Substitutions in an antibody Fv directed against Sporosarcina ubiquitin

The target was ubiquitin from Sporosarcina, possibly a single domain of it: MYVEVTIDVKKYGAEEFDLRLSDLHTLKKLIDIAWQVRSISEKQREGHWIRVVNKNKAYPGYLTLAECGITTGDRVEVM

The starting antibody Fv, numbered sequentially along each chain, was: VH: QVQLQQSGPELVRPGVSVKISCKGSGYISADDFFHWVKQSHAESLEWIGVISADGSFVNYNQKFKDKATMTVDISSSTAYLELARLTSEDSAIYYCARIIFGTDYFSYWGQGTLVTVSS VL: DIVMTQTPKFLLVSAGDKVTITCKASQSIDNDLTWYQQKPGQSPKLLIYYASNRYAGVPDRFTGSGYGTDFTFTISTVQAEDLAVYFCQQTEGTPLTFGGGTKVEIK

Folding the sequences together gives this model.
């Protein structure tokens, strides 16, 4: 299933953006896409954790969006 | 400093259930996760699943979905693994393990709980 | 599932020898590979994380390398206390999976 989420990468000096992607992707893959989209040069942090801001819950990068229950309208912060 | 203290060994007959505990000491965040690992013999480690410290998130290896149930008692920082309808194939050492927030490797392991299923 | 193929299964070596263990992943796992040591009667102990980083307190003789599918773990000068089973583990995706282990014995 495809979902549309807001990606917050402000900790890395980049503007947030909306991304539409398959929920079968891992959170690590979501972070990889964000790095590509925003041309972020800083190294990704270990574990590739994200926080679902509107749910205030953090997850490690090896989980998929589907496994974390991430759906359209969610805001995710790259930690 | 984090320590994981598991319940003692179990000797049980086939067909019963067993519930293993893993008590965490030190600071345990709601964002922390407990993992369970089965060791059937010296060279066989299998990941059973993961449960968040607040019990709100659970993910099972499909191989164990009908065998294992993971729960957490938040107030005591204790994770539990229940194994149902035991057979001789369930005889193993069961470990709990924990990651440090922000990482994905198992920094802390319990001492293991031996489960022996005998007729 | 990501299959981790670990070789060799068994090593009998003399103190001072170099030990080399390999793990091959069935698909790319980037550097999401961890090495554990399990001494007899003990729980696993973390040695190497993210393929090449030594965990705190781990002696310099233990090293890891690799990226993608092929990973290597080395004990440069094996000591008697290194008698153990060594496991690799991938954390690229669920289910998390381990290699089949390598038993290292010292003559």
């Amino acid at each position: 299933m495809y979902v549309e989420v807001t990606i917050d990468v402000k900790k890395y000096g980049a503007e947030e953006f909306d991304l539409r992607l398959s929920d079968l992707h891992t959170l690590k893959k979501l972070i990889d896409i964000a790095w590509q989209v925003r041309s972020i040069s800083e190294k990704q942090r270990e574990g590739h954790w994200i926080r679902v801001v509107n749910k205030n819950k953090a997850y490690p990068g090896y989980l998929t969006l589907a496994e974390c229950g991430i759906t359209t309208g969610d805001r995710v912060e790259v930690m | 400093q984090v320590q994981l203290q598991q319940s003692g060994p179990e000797l049980v007959r086939p067909g019963v259930s067993v519930k293993i505990s893993c008590k965490g000491s030190g600071y345990i965040s709601a964002d922390d996760f407990f993992h369970w690992v089965k060791q059937s013999h010296a060279e066989s480690l299998e990941w059973i699943g993961v449960i968040s410290a607040d019990g709100s998130f659970v993910n099972y290896n499909q191989k164990f979905k009908d065998k294992a149930t993971m729960t957490v008692d938040i107030s005591s920082s204790t994770a539990y693994l229940e194994l149902a309808r035991l057979t001789s194939e369930d005889s193993a050492i069961y470990y709990c393990a924990r990651i440090i927030f922000g990482t994905d490797y198992f920094s802390y392991w319990g001492q293991g709980t031996l489960v022996t299923v005998s007729s | 599932d990501i299959v981790m193929t670990q070789t060799p299964k068994f090593l009998l070596v003399s103190a001072g020898d170099k030990v080399t263990i390999t793990c091959k992943a069935s698909q790319s796992i980037d550097n999401d590979l961890t090495w554990y040591q399990q001494k007899p009667g003990q729980s696993p102990k973390l040695l190497i994380y993210y393929a090449s980083n030594r965990y705190a307190g781990v002696p310099d003789r233990f090293t890891g390398s690799g990226y993608g599918t092929d990973f290597t773990f080395t004990i440069s000068t094996v000591q008697a206390e290194d008698l153990a089973v060594y496991f690799c583990q991938q954390t690229e995706g669920t289910p998390l999976t381990f290699g089949g282990g390598t038993k290292v014995e010292i003559k």

All structures and changes in binding described here were predicted by computation, and none was measured.

Step 1. With the starting design as the template, heavy serine 29, a CDR-H1 residue with no stable target contact, was changed to histidine. The predicted consequence was preserved binding, and the template was left as it was. His29 also made no stable contact, which probably explained the tolerance. Nearby, heavy Asp31 gained a salt bridge to target Lys57 and packed against Ala58, without evident benefit.

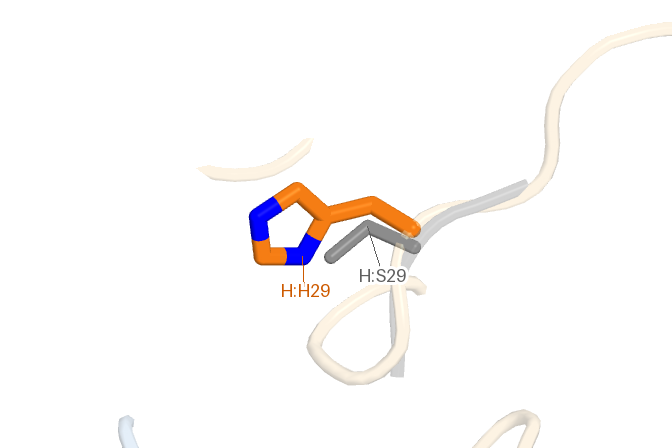
Heavy serine 29 to histidine, with no target residue near enough to draw; in the close-ups, old side chains are gray, new ones orange and target residues blue. The close-ups each come from a single predicted structure, whose polar contacts are dashed; the text counts only contacts that most of the models share.

Step 2. Two substitutions were combined: heavy phenylalanine 33 to valine (CDR-H1) and heavy serine 56 to asparagine (CDR-H2). Phe33 had packed against target Trp49 and Pro60, while Ser56 had grazed Lys57. In the model, the pair left the binder much worse at binding and was discarded. Neither new residue held a contact. Valine was plausibly too short to replace the aromatic ring, although its effect was not separated from that of Asn56.

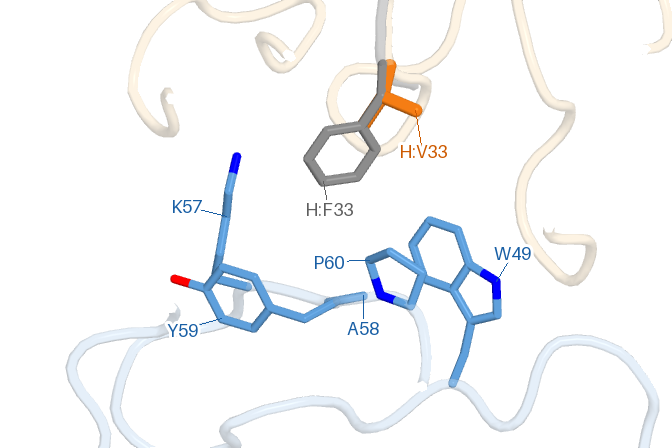
Heavy phenylalanine 33 to valine, with target Trp49, Lys57, Ala58, Tyr59 and Pro60.

Step 3. Light leucine 96, which packed from CDR-L3 against target Tyr62, was changed to serine. Set against the template, the variant was computed to bind far less well and was dropped. Its pose was too uncertain for contacts to be assigned. A small polar side chain presumably could not supply the nonpolar surface that leucine offered the tyrosine ring.

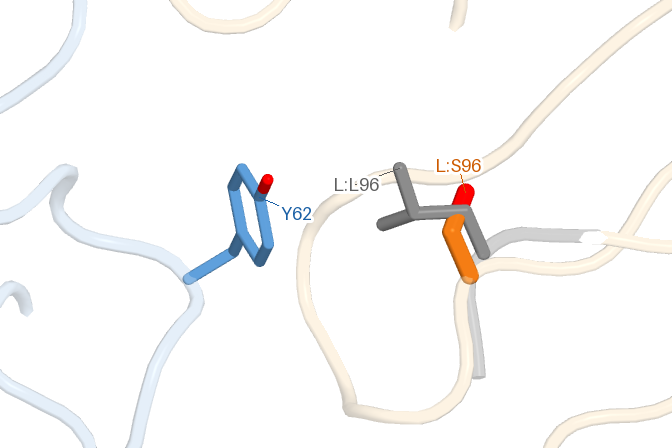
Light leucine 96 to serine, with target Tyr62.

Step 4. Heavy aspartate 104 to leucine (CDR-H3) was paired with light glycine 93 to arginine (CDR-L3). Asp104 had packed against target Tyr62, which Gly93 only brushed. Predicted affinity turned out higher, and this variant became the template. Leu104 lay against target Gly47, Pro60 and Tyr62, and Arg93 against Thr26. Heavy Ile99 also reached target Pro60, and light Thr94 formed a backbone-to-backbone hydrogen bond with Tyr62. Removing a charge from a largely nonpolar patch may have helped, but either substitution could have contributed.

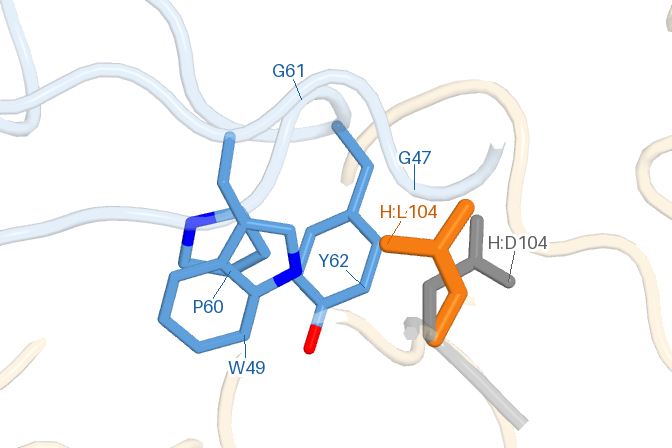
Heavy aspartate 104 to leucine, with target Gly47, Trp49, Pro60 and Tyr62.

Step 5. Heavy isoleucine 100, a CDR-H3 residue in marginal contact with target Trp49, was changed to glutamate. The modelled association was on par with that of the template, which was retained. Glu100 touched Trp49 just as lightly, suggesting that neither side chain contributed much directly.

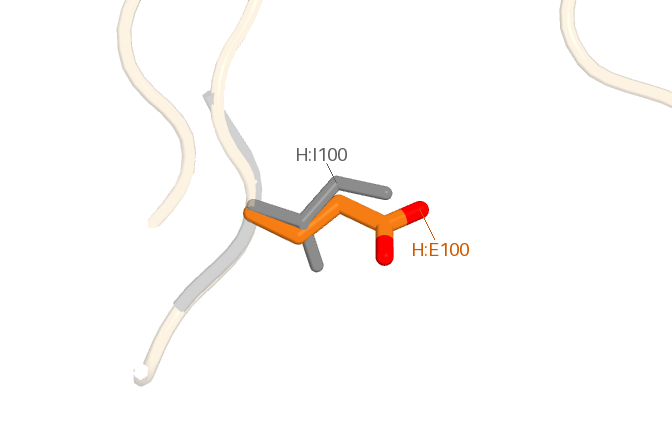
Heavy isoleucine 100 to glutamate, with no target residue near enough to draw.

Step 6. Heavy glycine 102, which skimmed target Glu46, Gly47 and Trp49 from CDR-H3, was changed to arginine. The predicted consequence was greatly weakened binding, and glycine was kept. Arg102 packed against target Met79 but brought its positive charge close to Lys11 and Arg45, while heavy Ile99 lost contact with Pro60. Repulsion was a likely cause, perhaps compounded by the loss of glycine's flexibility.

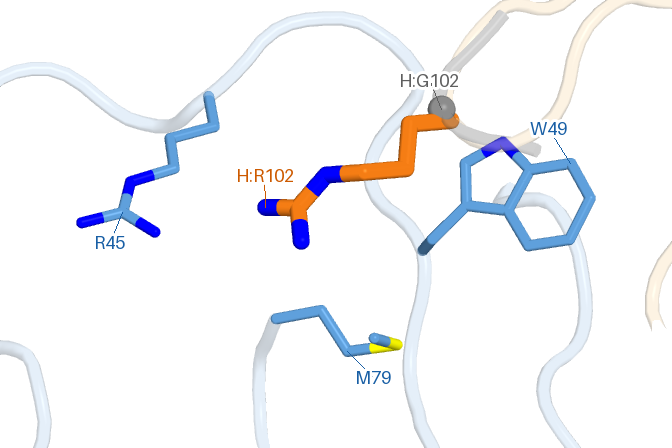
Heavy glycine 102 to arginine, with target Arg45, Trp49 and Met79.

Step 7. Heavy aspartate 31 to serine (CDR-H1) was combined with heavy leucine 104 to aspartate. Asp31 had lightly touched target Trp49, Lys57 and Ala58, and Leu104 had packed against Gly47, Pro60 and Tyr62. In the model, the pair left the binder worse at binding and was not adopted. Ser31 grazed only Trp49, and Asp104 kept Gly47 and Tyr62, but both it and heavy Ile99 lost Pro60. Target Lys57 exchanged its hydrogen bond with the backbone of heavy Ala30 for one with heavy Ser56. The returning charge at 104 may have been costly, though Ser31 could not be excluded.

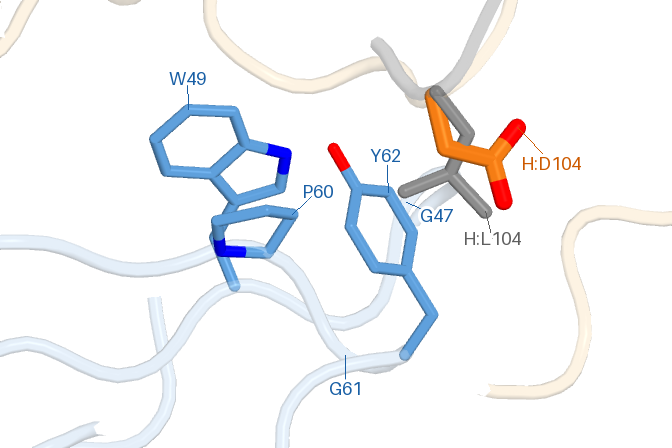
Heavy leucine 104 to aspartate, with target Gly47, Trp49, Pro60 and Tyr62.

Step 8. Heavy leucine 104, packed against target Gly47, Pro60 and Tyr62, was changed to valine. Compared with the template, the variant was predicted to bind better and took its place. Val104 retained Gly47 and Tyr62, but both it and heavy Ile99 lost Pro60, and heavy Asn59 stopped packing against target Glu67. These losses did not explain the gain; a compact, branched nonpolar side chain may simply have suited the loop better.

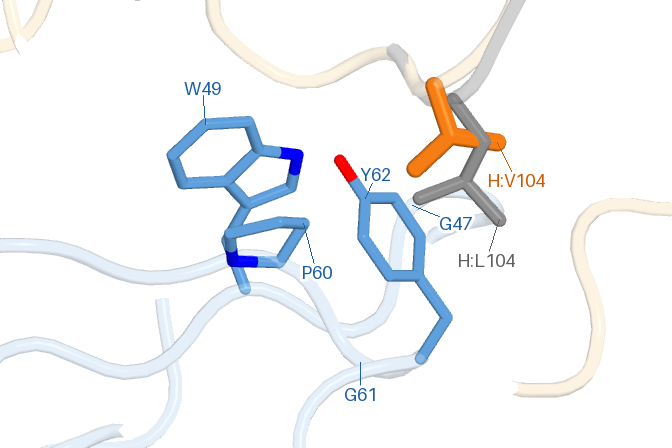
Heavy leucine 104 to valine, with target Gly47, Trp49, Pro60 and Tyr62.

Step 9. Heavy phenylalanine 101 to leucine (CDR-H3) was paired with light arginine 93 to phenylalanine. Phe101 had packed against target Trp49, Ala58 and Met79, and in this template Arg93 donated a hydrogen bond to the backbone of target Leu24. Computed affinity turned out much lower, and the pair was rejected. Leu101 reached only Trp49, while Phe93 rested on Thr26 and had no side-chain donor for Leu24. Either loss could have been responsible.

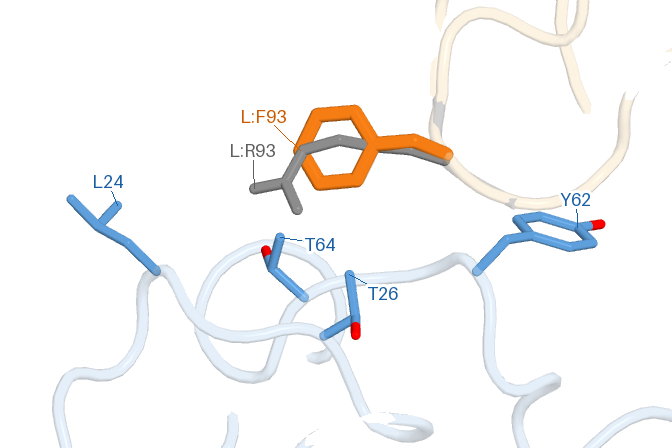
Light arginine 93 to phenylalanine, with target Leu24, Thr26, Tyr62 and Thr64.

Step 10. Heavy isoleucine 100 to glutamate was tried again, now in the Val104 template, where Ile100 had no stable target contact. The modelled association was disfavored relative to the template, so isoleucine stayed. Glu100 made no stable contact either, but the hydrogen bond between the heavy Ala30 backbone and target Lys57 disappeared. Given step 5, the cost was probably indirect and dependent on the surrounding sequence.

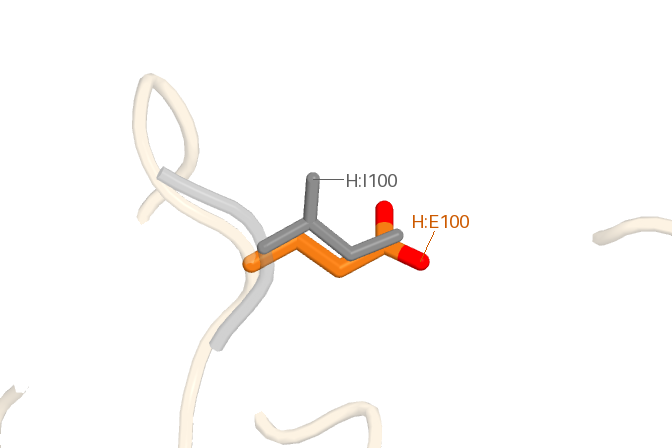
Heavy isoleucine 100 to glutamate, with no target residue within drawing range.

Step 11. Heavy serine 107, a CDR-H3 residue without a lasting target contact, was changed to aspartate. The predicted consequence was weakened binding, and the template stood. Asp107 did not engage the target either, so the contacts offered no explanation. The added charge may have disturbed the loop itself.

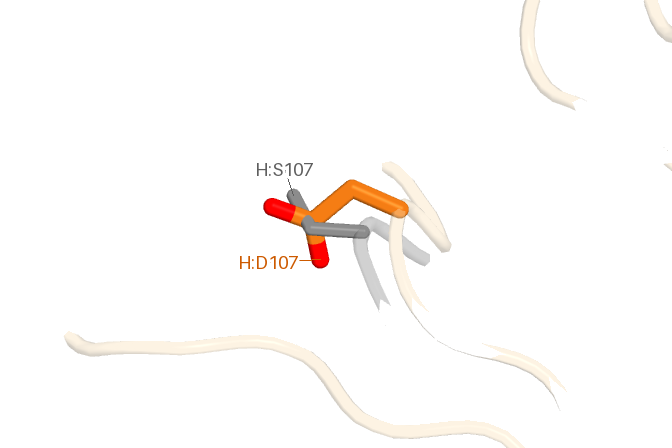
Heavy serine 107 to aspartate, with no target residue near enough to draw.

Step 12. Heavy aspartate 31 to glutamate was combined with heavy phenylalanine 33 to tyrosine. Asp31 had grazed target Trp49, Lys57 and Ala58, and Phe33 had packed against Trp49 and Pro60. In the model, the pair left the binder no better or worse and was not carried forward. Glu31 brushed only Trp49, while Tyr33 kept the ring's packing and added a hydrogen bond to the Ala58 backbone. Alongside step 2, this suggested that the aromatic ring mattered, though opposing effects of the two substitutions may have cancelled.

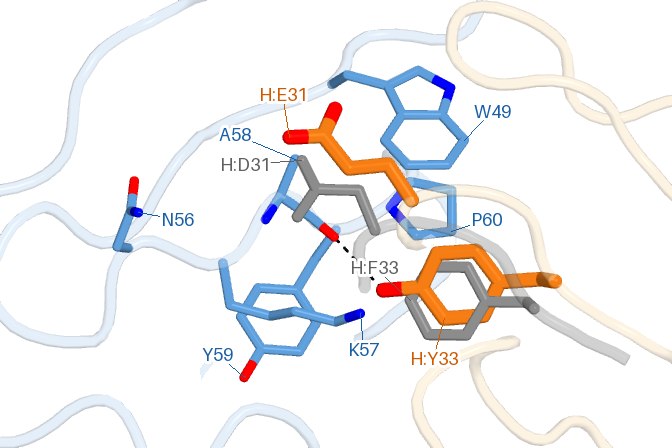
Heavy phenylalanine 33 to tyrosine and aspartate 31 to glutamate, with target Trp49, Lys57, Ala58 and Pro60.

Step 13. Heavy threonine 103 to serine (CDR-H3) was paired with light arginine 93 to lysine. The Thr103 backbone had been hydrogen-bonded to target Trp49, and Arg93 to the backbone of target Leu24. Set against the template, the variant's predicted binding was far inferior, and it was discarded. Ser103 kept its backbone bond, whereas Lys93 lay against Thr26 without bonding to Leu24. As in step 9, arginine's guanidinium group may have been missed, but threonine's methyl group could also have mattered.

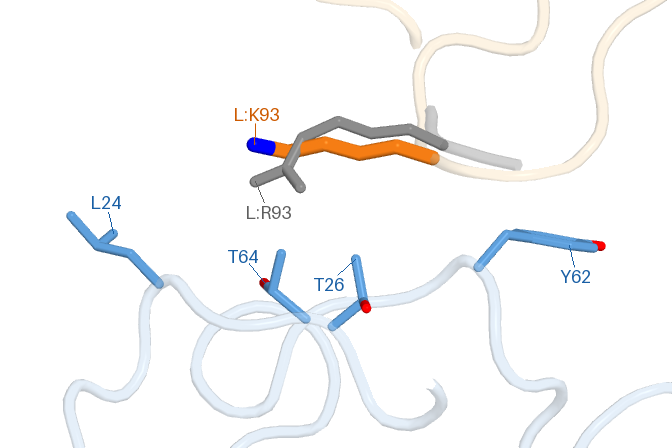
Light arginine 93 to lysine, with target Leu24, Thr26, Tyr62 and Thr64.

Step 14. Heavy alanine 30 to serine (CDR-H1) was combined with heavy valine 104 to aspartate. Ala30 had formed a backbone hydrogen bond with target Lys57, and Val104 had packed against Gly47 and Tyr62. Predicted affinity turned out lower, and neither was kept. Ser30 merely grazed Lys57, and Asp104 retained only Tyr62. This agreed with a preference for a nonpolar residue at 104, although, as in step 7, a bond to Lys57 was lost at the same time.

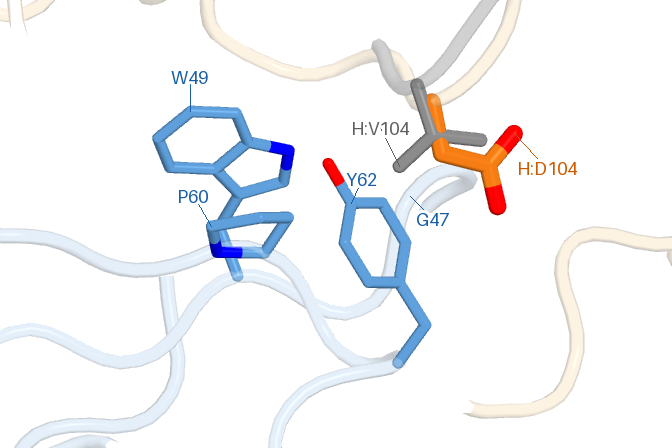
Heavy valine 104 to aspartate, with target Gly47, Trp49, Pro60 and Tyr62.

Step 15. Heavy aspartate 31 to glutamate was paired with heavy phenylalanine 57 to tyrosine (CDR-H2). Asp31 had lightly touched target Trp49, Lys57 and Ala58, and Phe57 had packed against Tyr59 and Leu63. The modelled association was strongly disfavored, and the template was unchanged. Glu31 grazed Trp49 and Lys57, and Tyr57 kept both packing partners, so the contacts did not account for the drop. Because Glu31 had been tolerated alongside Tyr33, suspicion fell tentatively on the new hydroxyl, which found no hydrogen-bond partner on the target.

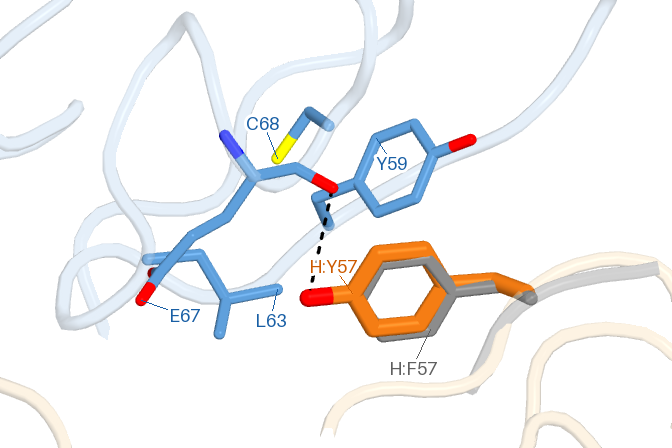
Heavy phenylalanine 57 to tyrosine, with target Tyr59, Leu63, Glu67 and Cys68.

Step 16. Heavy isoleucine 99, which packed from CDR-H3 against target Trp49, was changed to glutamine. The predicted consequence was strengthened binding, and the variant became the template. Gln99 packed against both Trp49 and Tyr62 and formed a hydrogen bond with Tyr62. Heavy Asp31 gained a salt bridge to target Lys57, while heavy Phe101 lost Met79 and heavy Val104 lost Tyr62. Glutamine probably suited the site because it could lie along the aromatic rings while offering an uncharged polar tip.

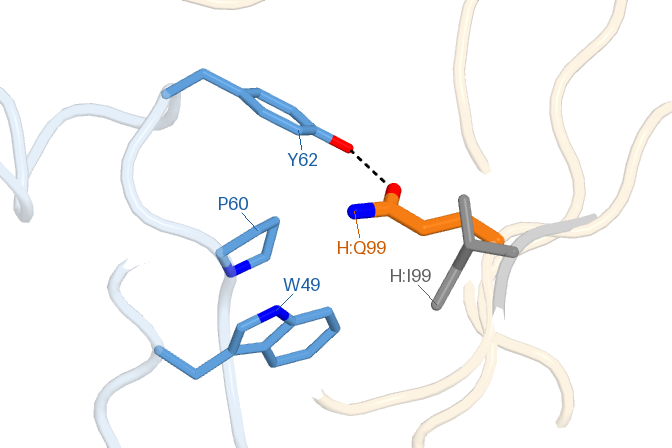
Heavy isoleucine 99 to glutamine, with target Trp49, Pro60 and Tyr62.

Step 17. Heavy phenylalanine 101, now packed against target Trp49 and Ala58, was changed to tyrosine. In the model, this left the binder about as good at binding as before, and phenylalanine was retained. Tyr101 kept the same partners, suggesting that either ring could serve. A new hydrogen bond between heavy Tyr105 and target Glu46 brought no evident advantage.

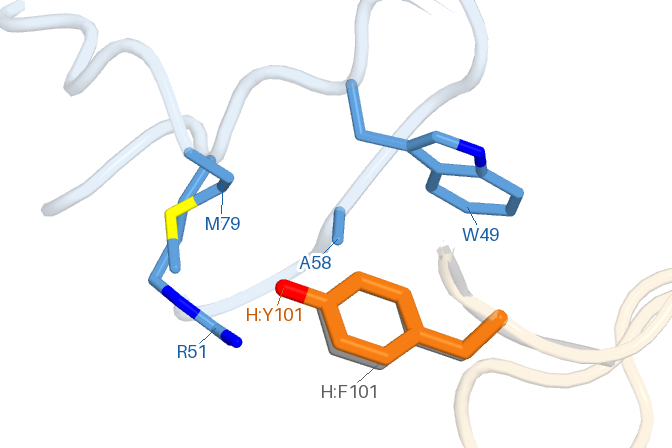
Heavy phenylalanine 101 to tyrosine, with target Trp49, Arg51, Ala58 and Met79.

The best design overall was that of step 16, which carried heavy Gln99, heavy Val104 and light Arg93. It had a confidently modelled interface and was predicted to bind far better than the starting design. Its sequence was: VH: QVQLQQSGPELVRPGVSVKISCKGSGYISADDFFHWVKQSHAESLEWIGVISADGSFVNYNQKFKDKATMTVDISSSTAYLELARLTSEDSAIYYCARQIFGTVYFSYWGQGTLVTVSS VL: DIVMTQTPKFLLVSAGDKVTITCKASQSIDNDLTWYQQKPGQSPKLLIYYASNRYAGVPDRFTGSGYGTDFTFTISTVQAEDLAVYFCQQTERTPLTFGGGTKVEIK

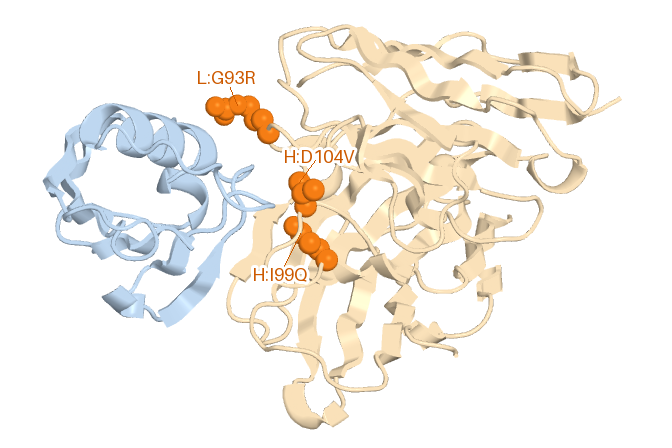
The final complex, with the target pale blue, the binder pale orange and the side chains that differ from the start shown as orange spheres.

The predictions favored a binder built around target Trp49 and Tyr62. Trp49 was served by aromatic rings at heavy 33 and 101 and by the backbone of heavy Thr103. Tyr62 was served by packing from light Leu96 and Thr94 and a hydrogen bond from heavy His35, while heavy Gln99 spanned both target rings. Valine was preferred at heavy 104, and heavy Phe57 covered target Tyr59 and Leu63. Arginine was favored at light 93, although it was never tested alone and had no firm contact in the final model.

Polar contacts, mostly untested, completed the interface. Light Asp30, Asp32 and Glu92 paired with target Lys28 on a helix, and heavy Asp31 and Asp54 with Lys57 on a strand, which also bonded to the heavy Ala30 backbone. Heavy Asn59 and light Thr94 formed hydrogen bonds with target Glu67, and light Tyr50 engaged Glu46 and Gly47.

The predictions argued against serine at light 96, a bulky positive residue at heavy 102, and added acids at heavy 107 or, depending on the template, heavy 100. Paired substitutions warned more tentatively against smaller nonaromatic residues at heavy 33 and 101, aspartate at heavy 104 and tyrosine at heavy 57. Additional contacts did not by themselves ensure better predicted binding.